The starting design is a helical minibinder of 64 residues, modelled against inosine/xanthosine triphosphatase from Candidatus Uhrbacteria.

The target sequence is MAVNVKQRPSCKALFSLGSKSPQKFLALYQALQELPIDPDGRIETIDTDSRVNTQPFGHEETLLGARNRAIAAKVFRPGSIAIGIESGIFKIENGYEDRAIVVACLGDLEFVETSAGLALPMDIVEQARLLGFENTTFGQVLAASHPEVDHRDPHRFLTDGKTSRIDLLVPPLLTVLRQTLAFKPRRNLPQV

The starting binder is SEELEEFLAGLTPKEAFQFAKEIVDTAEKKGGDDMTDEDEEELLDIVLDILRLHRRLQRRKRRR

Modelled complex:
């Protein structure tokens, strides 16, 4: 007996995002449009726990957070392309950067990409550290002294309005999506 | 809500996406310190409803 189409979910079978964040959703939506894949009705958002600090610090913690979200999404929706996104502070030679790590899972496959870095004021990072990364992000510290700052997207403030958090998330999302889609049956890819 | 449907029906898919982004940006700026995770989830639900409604309106338009 042939095993047929039940093993080959369509694009309608979904991308599962391990977050309820509107910004992460919109970044994934935009990335799909740029592939292009019609994102309408194809993204399921899932409330997940990163199980790391509210402000991840360093590559290992940030990756663990993103991976935990992707795996939780995969468990909730087997057969989907499951996505986890986590941002963290990275120590560099002359200071700190904000970067996001994007993890995509398809079955047993895992693809990982890191966003471009955005330089952070050292004093803001050290203040967040002193207040405790368990409960305090650099965006919250920045917004405390600059009330116009959106603490969930401080990137616009830090780039004079030029680059949002969504803008930084789209390129790594495109990369992992292209990698995962290369392992899908051809008929599950949208025709141009 | 009839006004919202008329407005949305006039948008391209790209314009509908930009509208959704503006809703998120505005709400998070206004909410500031008072935005909870539950408020973020509710904002997401609004965005999903808008994009889904826009898609339905585009389908009706094409059938004509």
């Amino acid at each position: 007996m042939a095993v047929n189409v039940k093993q080959r979910p369509s694009c309608k079978a979904l991308f599962s995002l391990g977050s309820k964040s509107p910004q992460k959703f919109l970044a994934l939506y935009q990335a799909l449009q740029e592939l292009p894949i019609d994102p309408d009705g194809r993204i399921e958002t899932i409330d997940t726990d990163s199980r790391v600090n509210t402000q991840p610090f360093g590559h290992e913690e940030t990756l663990l957070g993103a991976r935990n979200r992707a795996i939780a999404a995969k468990v909730f929706r087997p057969g989907s392309i499951a996505i986890g996104i986590e941002s963290g502070i990275f120590k560099i030679e002359n200071g700190y950067e904000d970067r996001a790590i994007v993890v995509a899972c398809l079955g047993d496959l895992e693809f990982v990409e890191t966003s471009a870095g955005l330089a952070l004021p050292m004093d803001i990072v050290e203040q967040a550290r002193l207040l405790g990364f368990e409960n305090t992000t650099f965006g919250q510290v920045l917004a405390a002294s600059h009330p116009e700052v959106d603490h969930r997207d401080p990137h616009r403030f830090l780039t004079d309005g030029k680059t949002s958090r969504i803008d930084l998330l789209v390129p790594p999302l495109l990369t992992v999506l292209r990698q995962t889609l290369a392992f899908k049956p051809r008929r599950n890819l949208p025709q141009v | 809500s009839e006004e919202l449907e008329e407005f949305l029906a006039g948008l391209t898919p790209k314009e509908a996406f930009q509208f959704a982004k503006e809703i998120v940006d505005t709400a998070e700026k206004k909410g500031g310190d008072d935005m909870t995770d539950e408020d973020e989830e509710e904002l997401l639900d609004i965005v999903l409803d808008i994009l889904r409604l826009h898609r339905r309106l585009q389908r009706r338009k094409r059938r004509r």

The structures and binding outcomes described here are all computer predictions, not measurements.

The binder presents its second and third helices to the target. Its Phe17, Val24, Leu43, Leu44, Val47, Leu48 and Leu51 cover a hydrophobic patch formed by the target's Pro22, Phe25, Leu26 and Tyr29, while its Lys21 rests on the target's Ile166. Around the rim, binder Asp25 pairs with target Arg156, Asp37 and Glu40 with target Arg152, and Arg55 with target Asp38 and Asp40. Each candidate is made from the best design so far, the parent sequence, and is compared with it.

With Glu40Asn in place, the target is predicted to be engaged less well than by the parent sequence. Glu40, on the third helix, lies against the target's Pro22 and Arg152 and forms a salt bridge with the arginine. The shorter, neutral asparagine keeps only Pro22, so losing Arg152 is the probable cost.

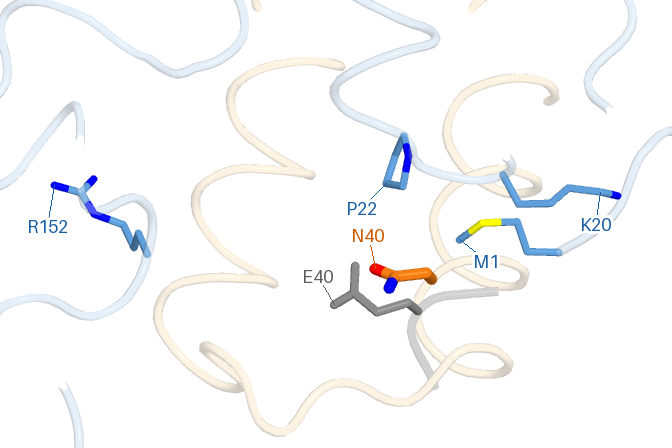
Glu40Asn beside target Lys20, Pro22 and Arg152, with the old side chain in gray, the new one in orange and target residues in blue. Dashes in these pictures mark polar contacts in a single prediction; the discussion ignores those that don't recur across predictions.

From what the model says, Asp25Gly + Thr36Val likely diminishes binding a great deal. Glycine in the second helix gives up the salt bridge to target Arg156, while valine in the following loop settles against target Lys20. The binder shifts position, gaining salt bridges from Asp33 and Asp34 but losing the hydrogen bond from Glu28 to target Gln23. Glycine may loosen the helix, though the two changes cannot be judged separately.

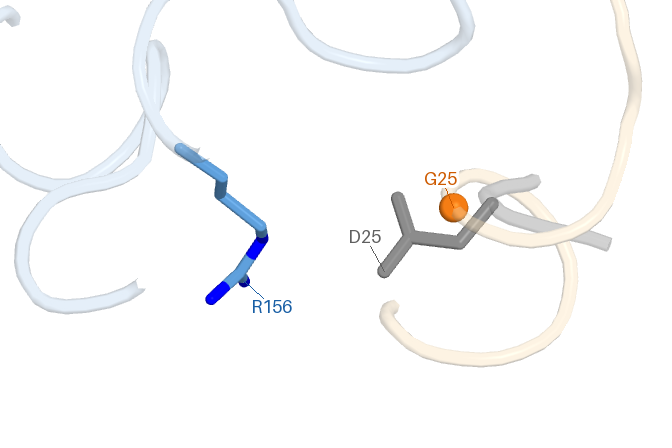
Asp25Gly, shown with target Arg156.

The computed effect of Glu28Pro + Arg55Met on binding is neutral. Proline in the second helix loses the hydrogen bond to target Gln23 and the contact with Arg152, but also removes a negative charge near the target's Asp150. Methionine on the third helix still touches target Asp40, without either salt bridge. These polar contacts may be worth little, or gains and losses may cancel.

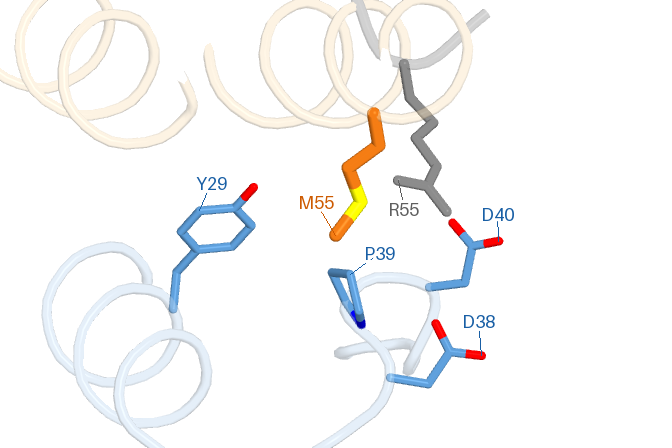
Arg55Met, shown with target Tyr29, Asp38, Pro39 and Asp40.

Once Val47Ala is adopted, the binder is expected to hold the target far more loosely. Val47, on the third helix, sits against the target's Phe25. With alanine the model finds no reliable placement for the binder, so there are no new contacts to read. The valine's bulk may support both the interface and the packing of the binder's own helices.

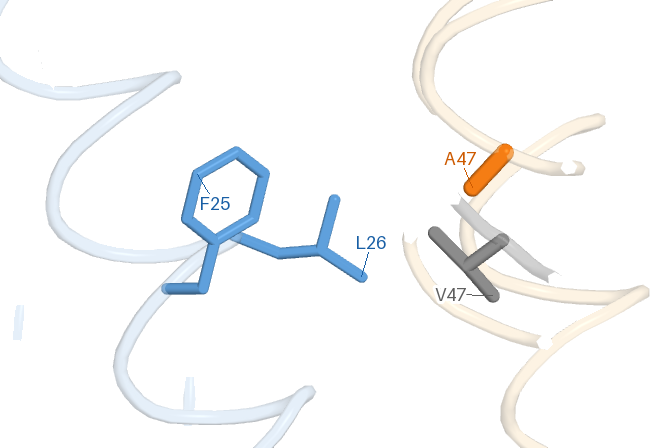
Val47Ala, shown with target Phe25 and Leu26.

Here Asp25Glu keeps predicted binding steady. The longer acid retains the salt bridge to target Arg156 and remains close to the like charge of target Asp153. An extra methylene apparently leaves that balance where it was.

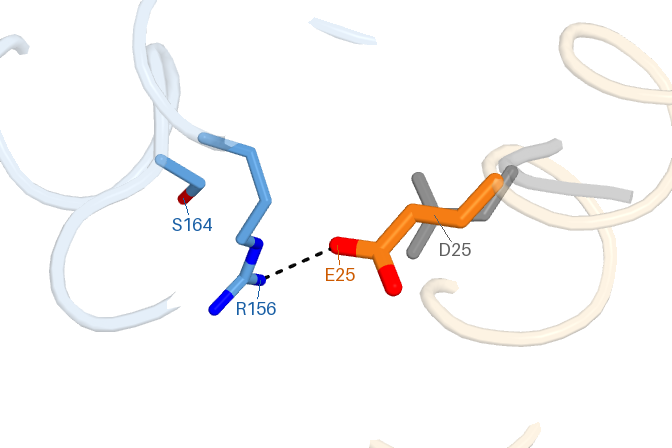
Asp25Glu, shown with target Arg156 and Ser164.

With Leu51Ile in place, the modelled binder engages the target far less well than the parent sequence does. From the third helix, leucine reaches both Phe25 and Tyr29 of the target, whereas isoleucine reaches only Tyr29. The two are equal in size, which suggests that shape matters: isoleucine branches nearer the backbone and is also less comfortable in a helix.

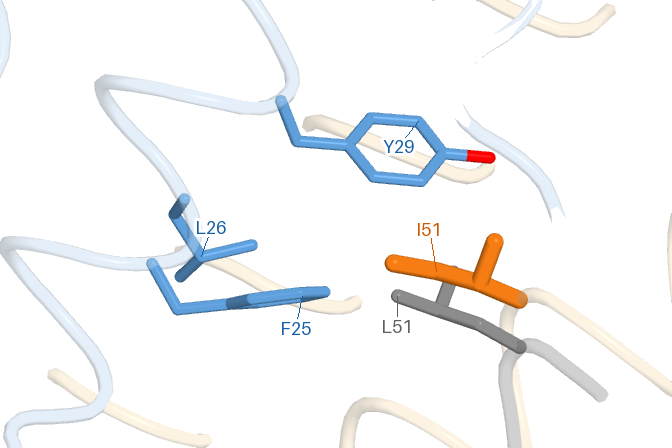
Leu51Ile, shown with target Phe25, Leu26 and Tyr29.

The model suggests that Glu40Leu + Leu48Phe sharply weakens binding. Leu40 still lies against target Pro22 and Arg152 but cannot form the salt bridge, and Phe48 meets target Phe25 as the leucine did. New links from binder Gly32 to target Arg152 and from Glu41 to target Lys20 do not compensate. The result fits a need for charge at position 40, although the larger ring at 48 could also be responsible.

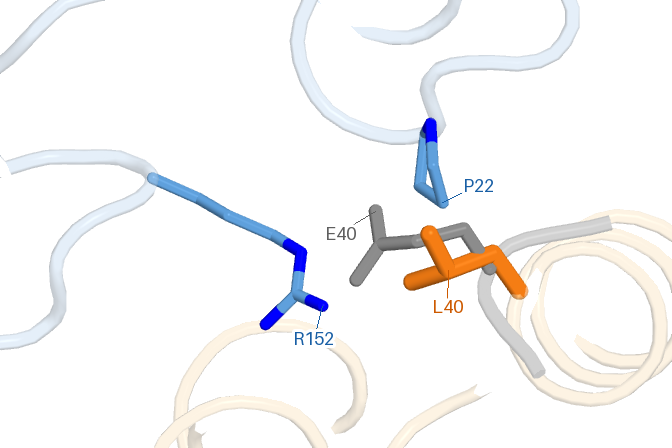
Glu40Leu, shown with target Pro22 and Arg152.

The predicted effect of Glu28Phe is neutral. The ring lies against target Gln23, Asp150 and Arg152, giving up a hydrogen bond while removing the repulsion with Asp150. Elsewhere, the binder's Gly32 gains a backbone hydrogen bond to Arg152 and its Glu40 slips off target Pro22. Position 28 seems to accept very different chemistry.

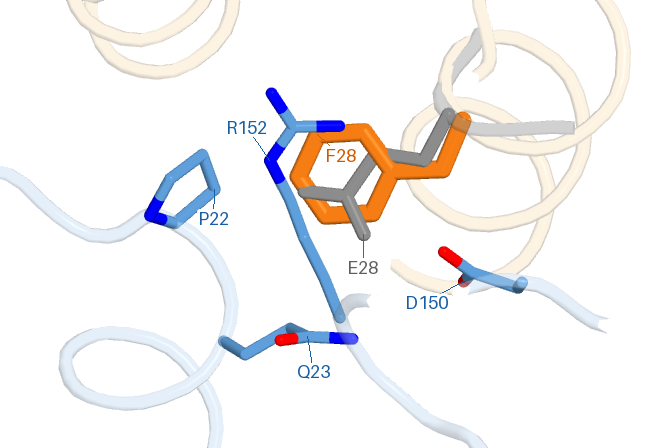
Glu28Phe, shown with target Pro22, Gln23, Asp150 and Arg152.

Once Asp25Met + Thr26Val is adopted, the binder is predicted to bind the target more tightly. Methionine replaces the salt bridge to target Arg156 with plain side-chain contact, and no longer puts an acid near target Asp153. Neither residue at position 26 touches the target consistently. Relief of repulsion with continued cover of the arginine is a plausible explanation, but valine could contribute through the binder's fold. Both changes enter the parent sequence.

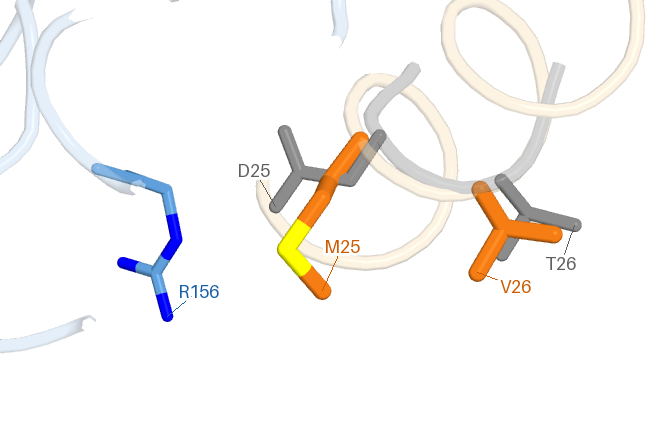
Asp25Met + Thr26Val, shown with target Arg156.

Here Lys21Ile lowers computed binding by a large margin. Both side chains reach from the second helix to the target's Ile166, and the only contact lost is elsewhere, between binder Val47 and target Phe25. The branched residue may disturb how the helices sit in this parent sequence, but the contacts do not account for so large a drop.

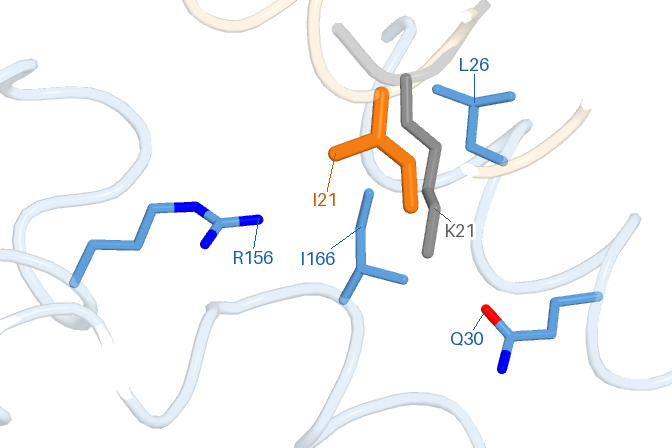
Lys21Ile, shown with target Leu26, Gln30, Arg156 and Ile166.

With Gly32Leu + Arg55Glu in place, predicted engagement is far poorer than with the parent sequence. Leucine in the loop touches target Asp150, but the backbone hydrogen bonds from binder positions 32 and 35 to target Arg152 both disappear. Glu55 gains a hydrogen bond to target Tyr29 while turning the salt bridge with target Asp38 into a repulsion. A distorted loop or the reversed charge could each explain the loss.

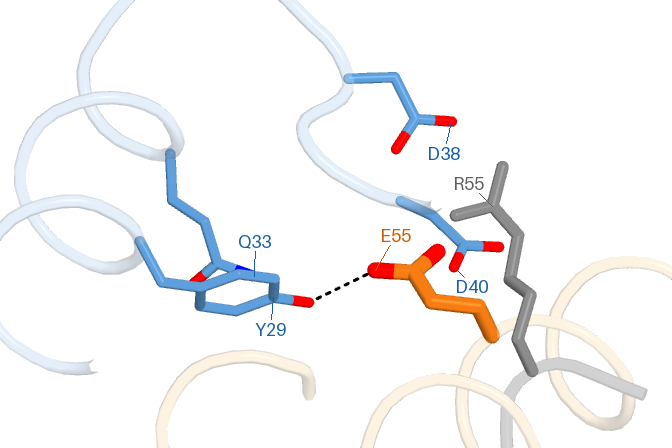
Arg55Glu, shown with target Tyr29, Gln33, Asp38 and Asp40.

According to the model, Arg55Ala likely enhances binding. Alanine gives up the salt bridge to target Asp38 yet stays in contact with target Asp40, so the contacts alone do not explain the gain. An exposed salt bridge is often worth little, and a small, helix-favoring residue may let this end of the binder settle more easily. Ala55 is carried forward.

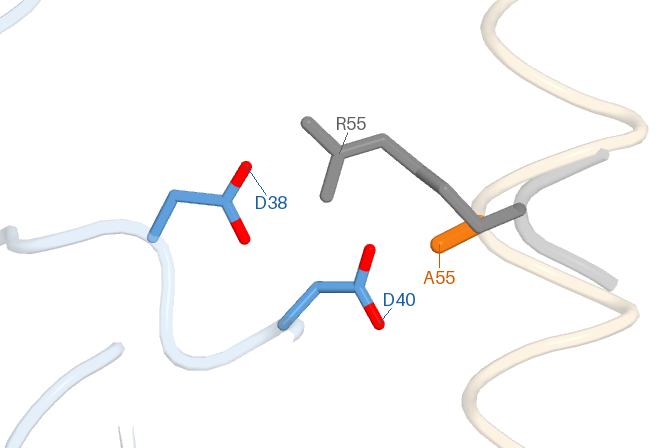
Arg55Ala, shown with target Asp38 and Asp40.

The effect of Leu44Val on modelled binding is strongly negative. Leu44 projects from the third helix to the target's Lys20, Pro22, Phe25 and Thr45, and the shorter valine reaches only Pro22 and Phe25. Target Arg152 also loses its hydrogen bond to the binder's Met35 backbone and its close packing with Glu40. The leucine's reach appears to anchor this whole region.

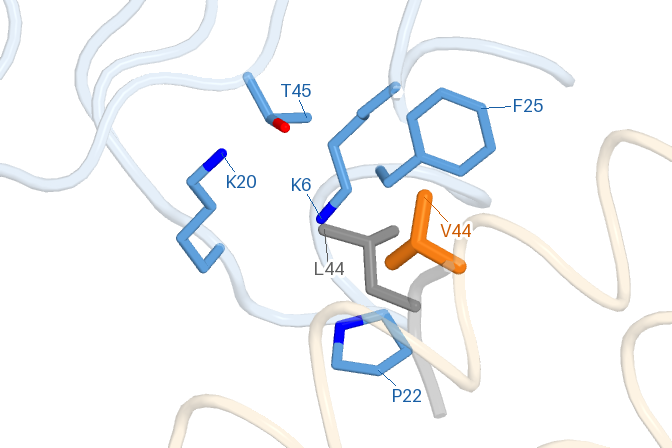
Leu44Val, shown with target Lys6, Lys20, Pro22, Phe25 and Thr45.

Once Phe17Leu is adopted, the binder is expected to grip the target more tightly. Leucine meets the same target residues as the ring did: Leu26, Tyr29 and Gln30. Nearby, binder Ala20 now touches Leu26 and Lys21 forms a hydrogen bond with Gln30, while Val47 leaves target Phe25 and Leu26. The smaller side chain probably lets the second helix sit closer. Leu17 joins the parent sequence.

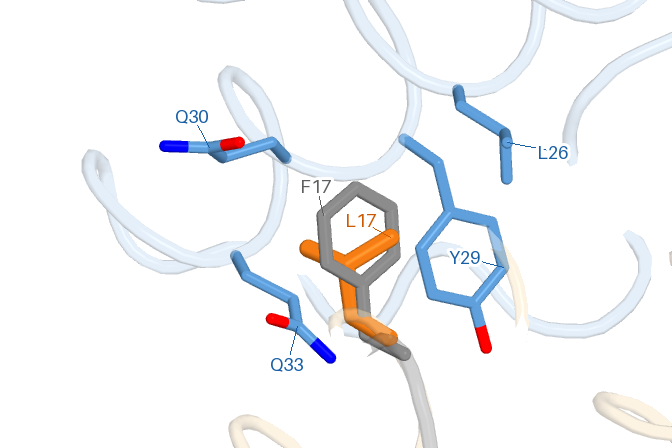
Phe17Leu, shown with target Leu26, Tyr29, Gln30 and Gln33.

Here Lys21Ile, now in the sequence carrying Ala55 and Leu17, leaves predicted binding steady. Isoleucine keeps target Ile166 and trades the hydrogen bond to Gln30 for contact with Leu26, which binder Ala20 no longer touches. The same change was costly before, so its effect appears to depend on the surrounding residues. Lys21 stays.

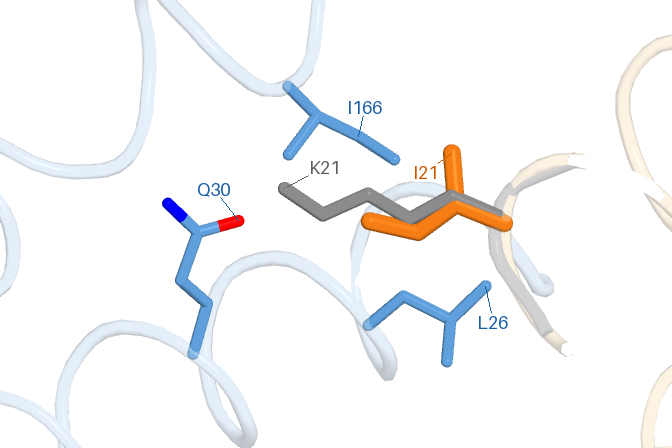
Lys21Ile, shown with target Leu26, Gln30 and Ile166.

With Lys14Ile in place, the target is predicted to be engaged about as well as by the parent sequence. Near the start of the second helix, either side chain only grazes the target's Gln33, which probably explains the indifference.

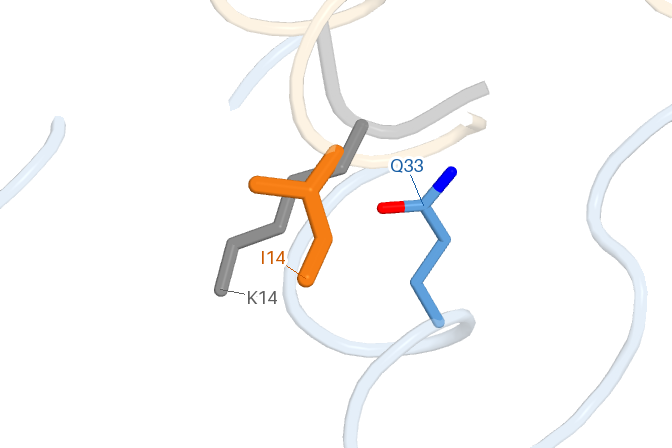
Lys14Ile, shown with target Gln33.

The best design overall carries Phe17Leu + Asp25Met + Thr26Val + Arg55Ala. It is predicted to bind far better than the starting design, and its interface is modelled with confidence.

Its sequence is SEELEEFLAGLTPKEALQFAKEIVMVAEKKGGDDMTDEDEEELLDIVLDILRLHARLQRRKRRR

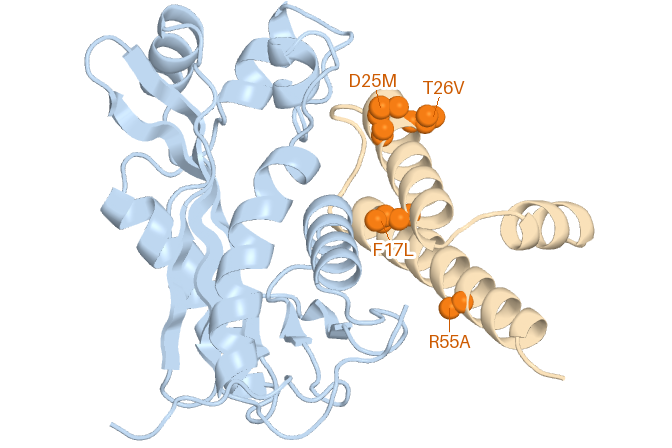
The final complex, with the target in pale blue, the binder in pale orange and side chains that differ from the start as orange spheres.

The predictions favor a binder that covers the target's Pro22, Phe25, Leu26 and Tyr29 with well-fitted aliphatic side chains. That means leucine at binder positions 17, 44 and 51, alongside the existing Val24, Leu43 and Leu48. Val47 is worth keeping too, although it no longer contacts the target in the final model. Shortening residues 44 or 47, or moving the branch at 51, is strongly disfavored.

At the rim, the predictions favor holding target Arg152 with Glu40 and the backbone of Gly32 and Met35. They also favor methionine at 25 against target Arg156, tested only together with Val26, and alanine at 55 beside target Asp40, where binder Arg59 supplies a salt bridge in the final model. Lysine is the safer choice at 21, while positions 14 and 28 look tolerant. Removing the charge at 40 is best avoided, and glycine at 25, leucine at 32 and an acid at 55 remain suspect, each seen only in a pair of changes predicted to bind much worse.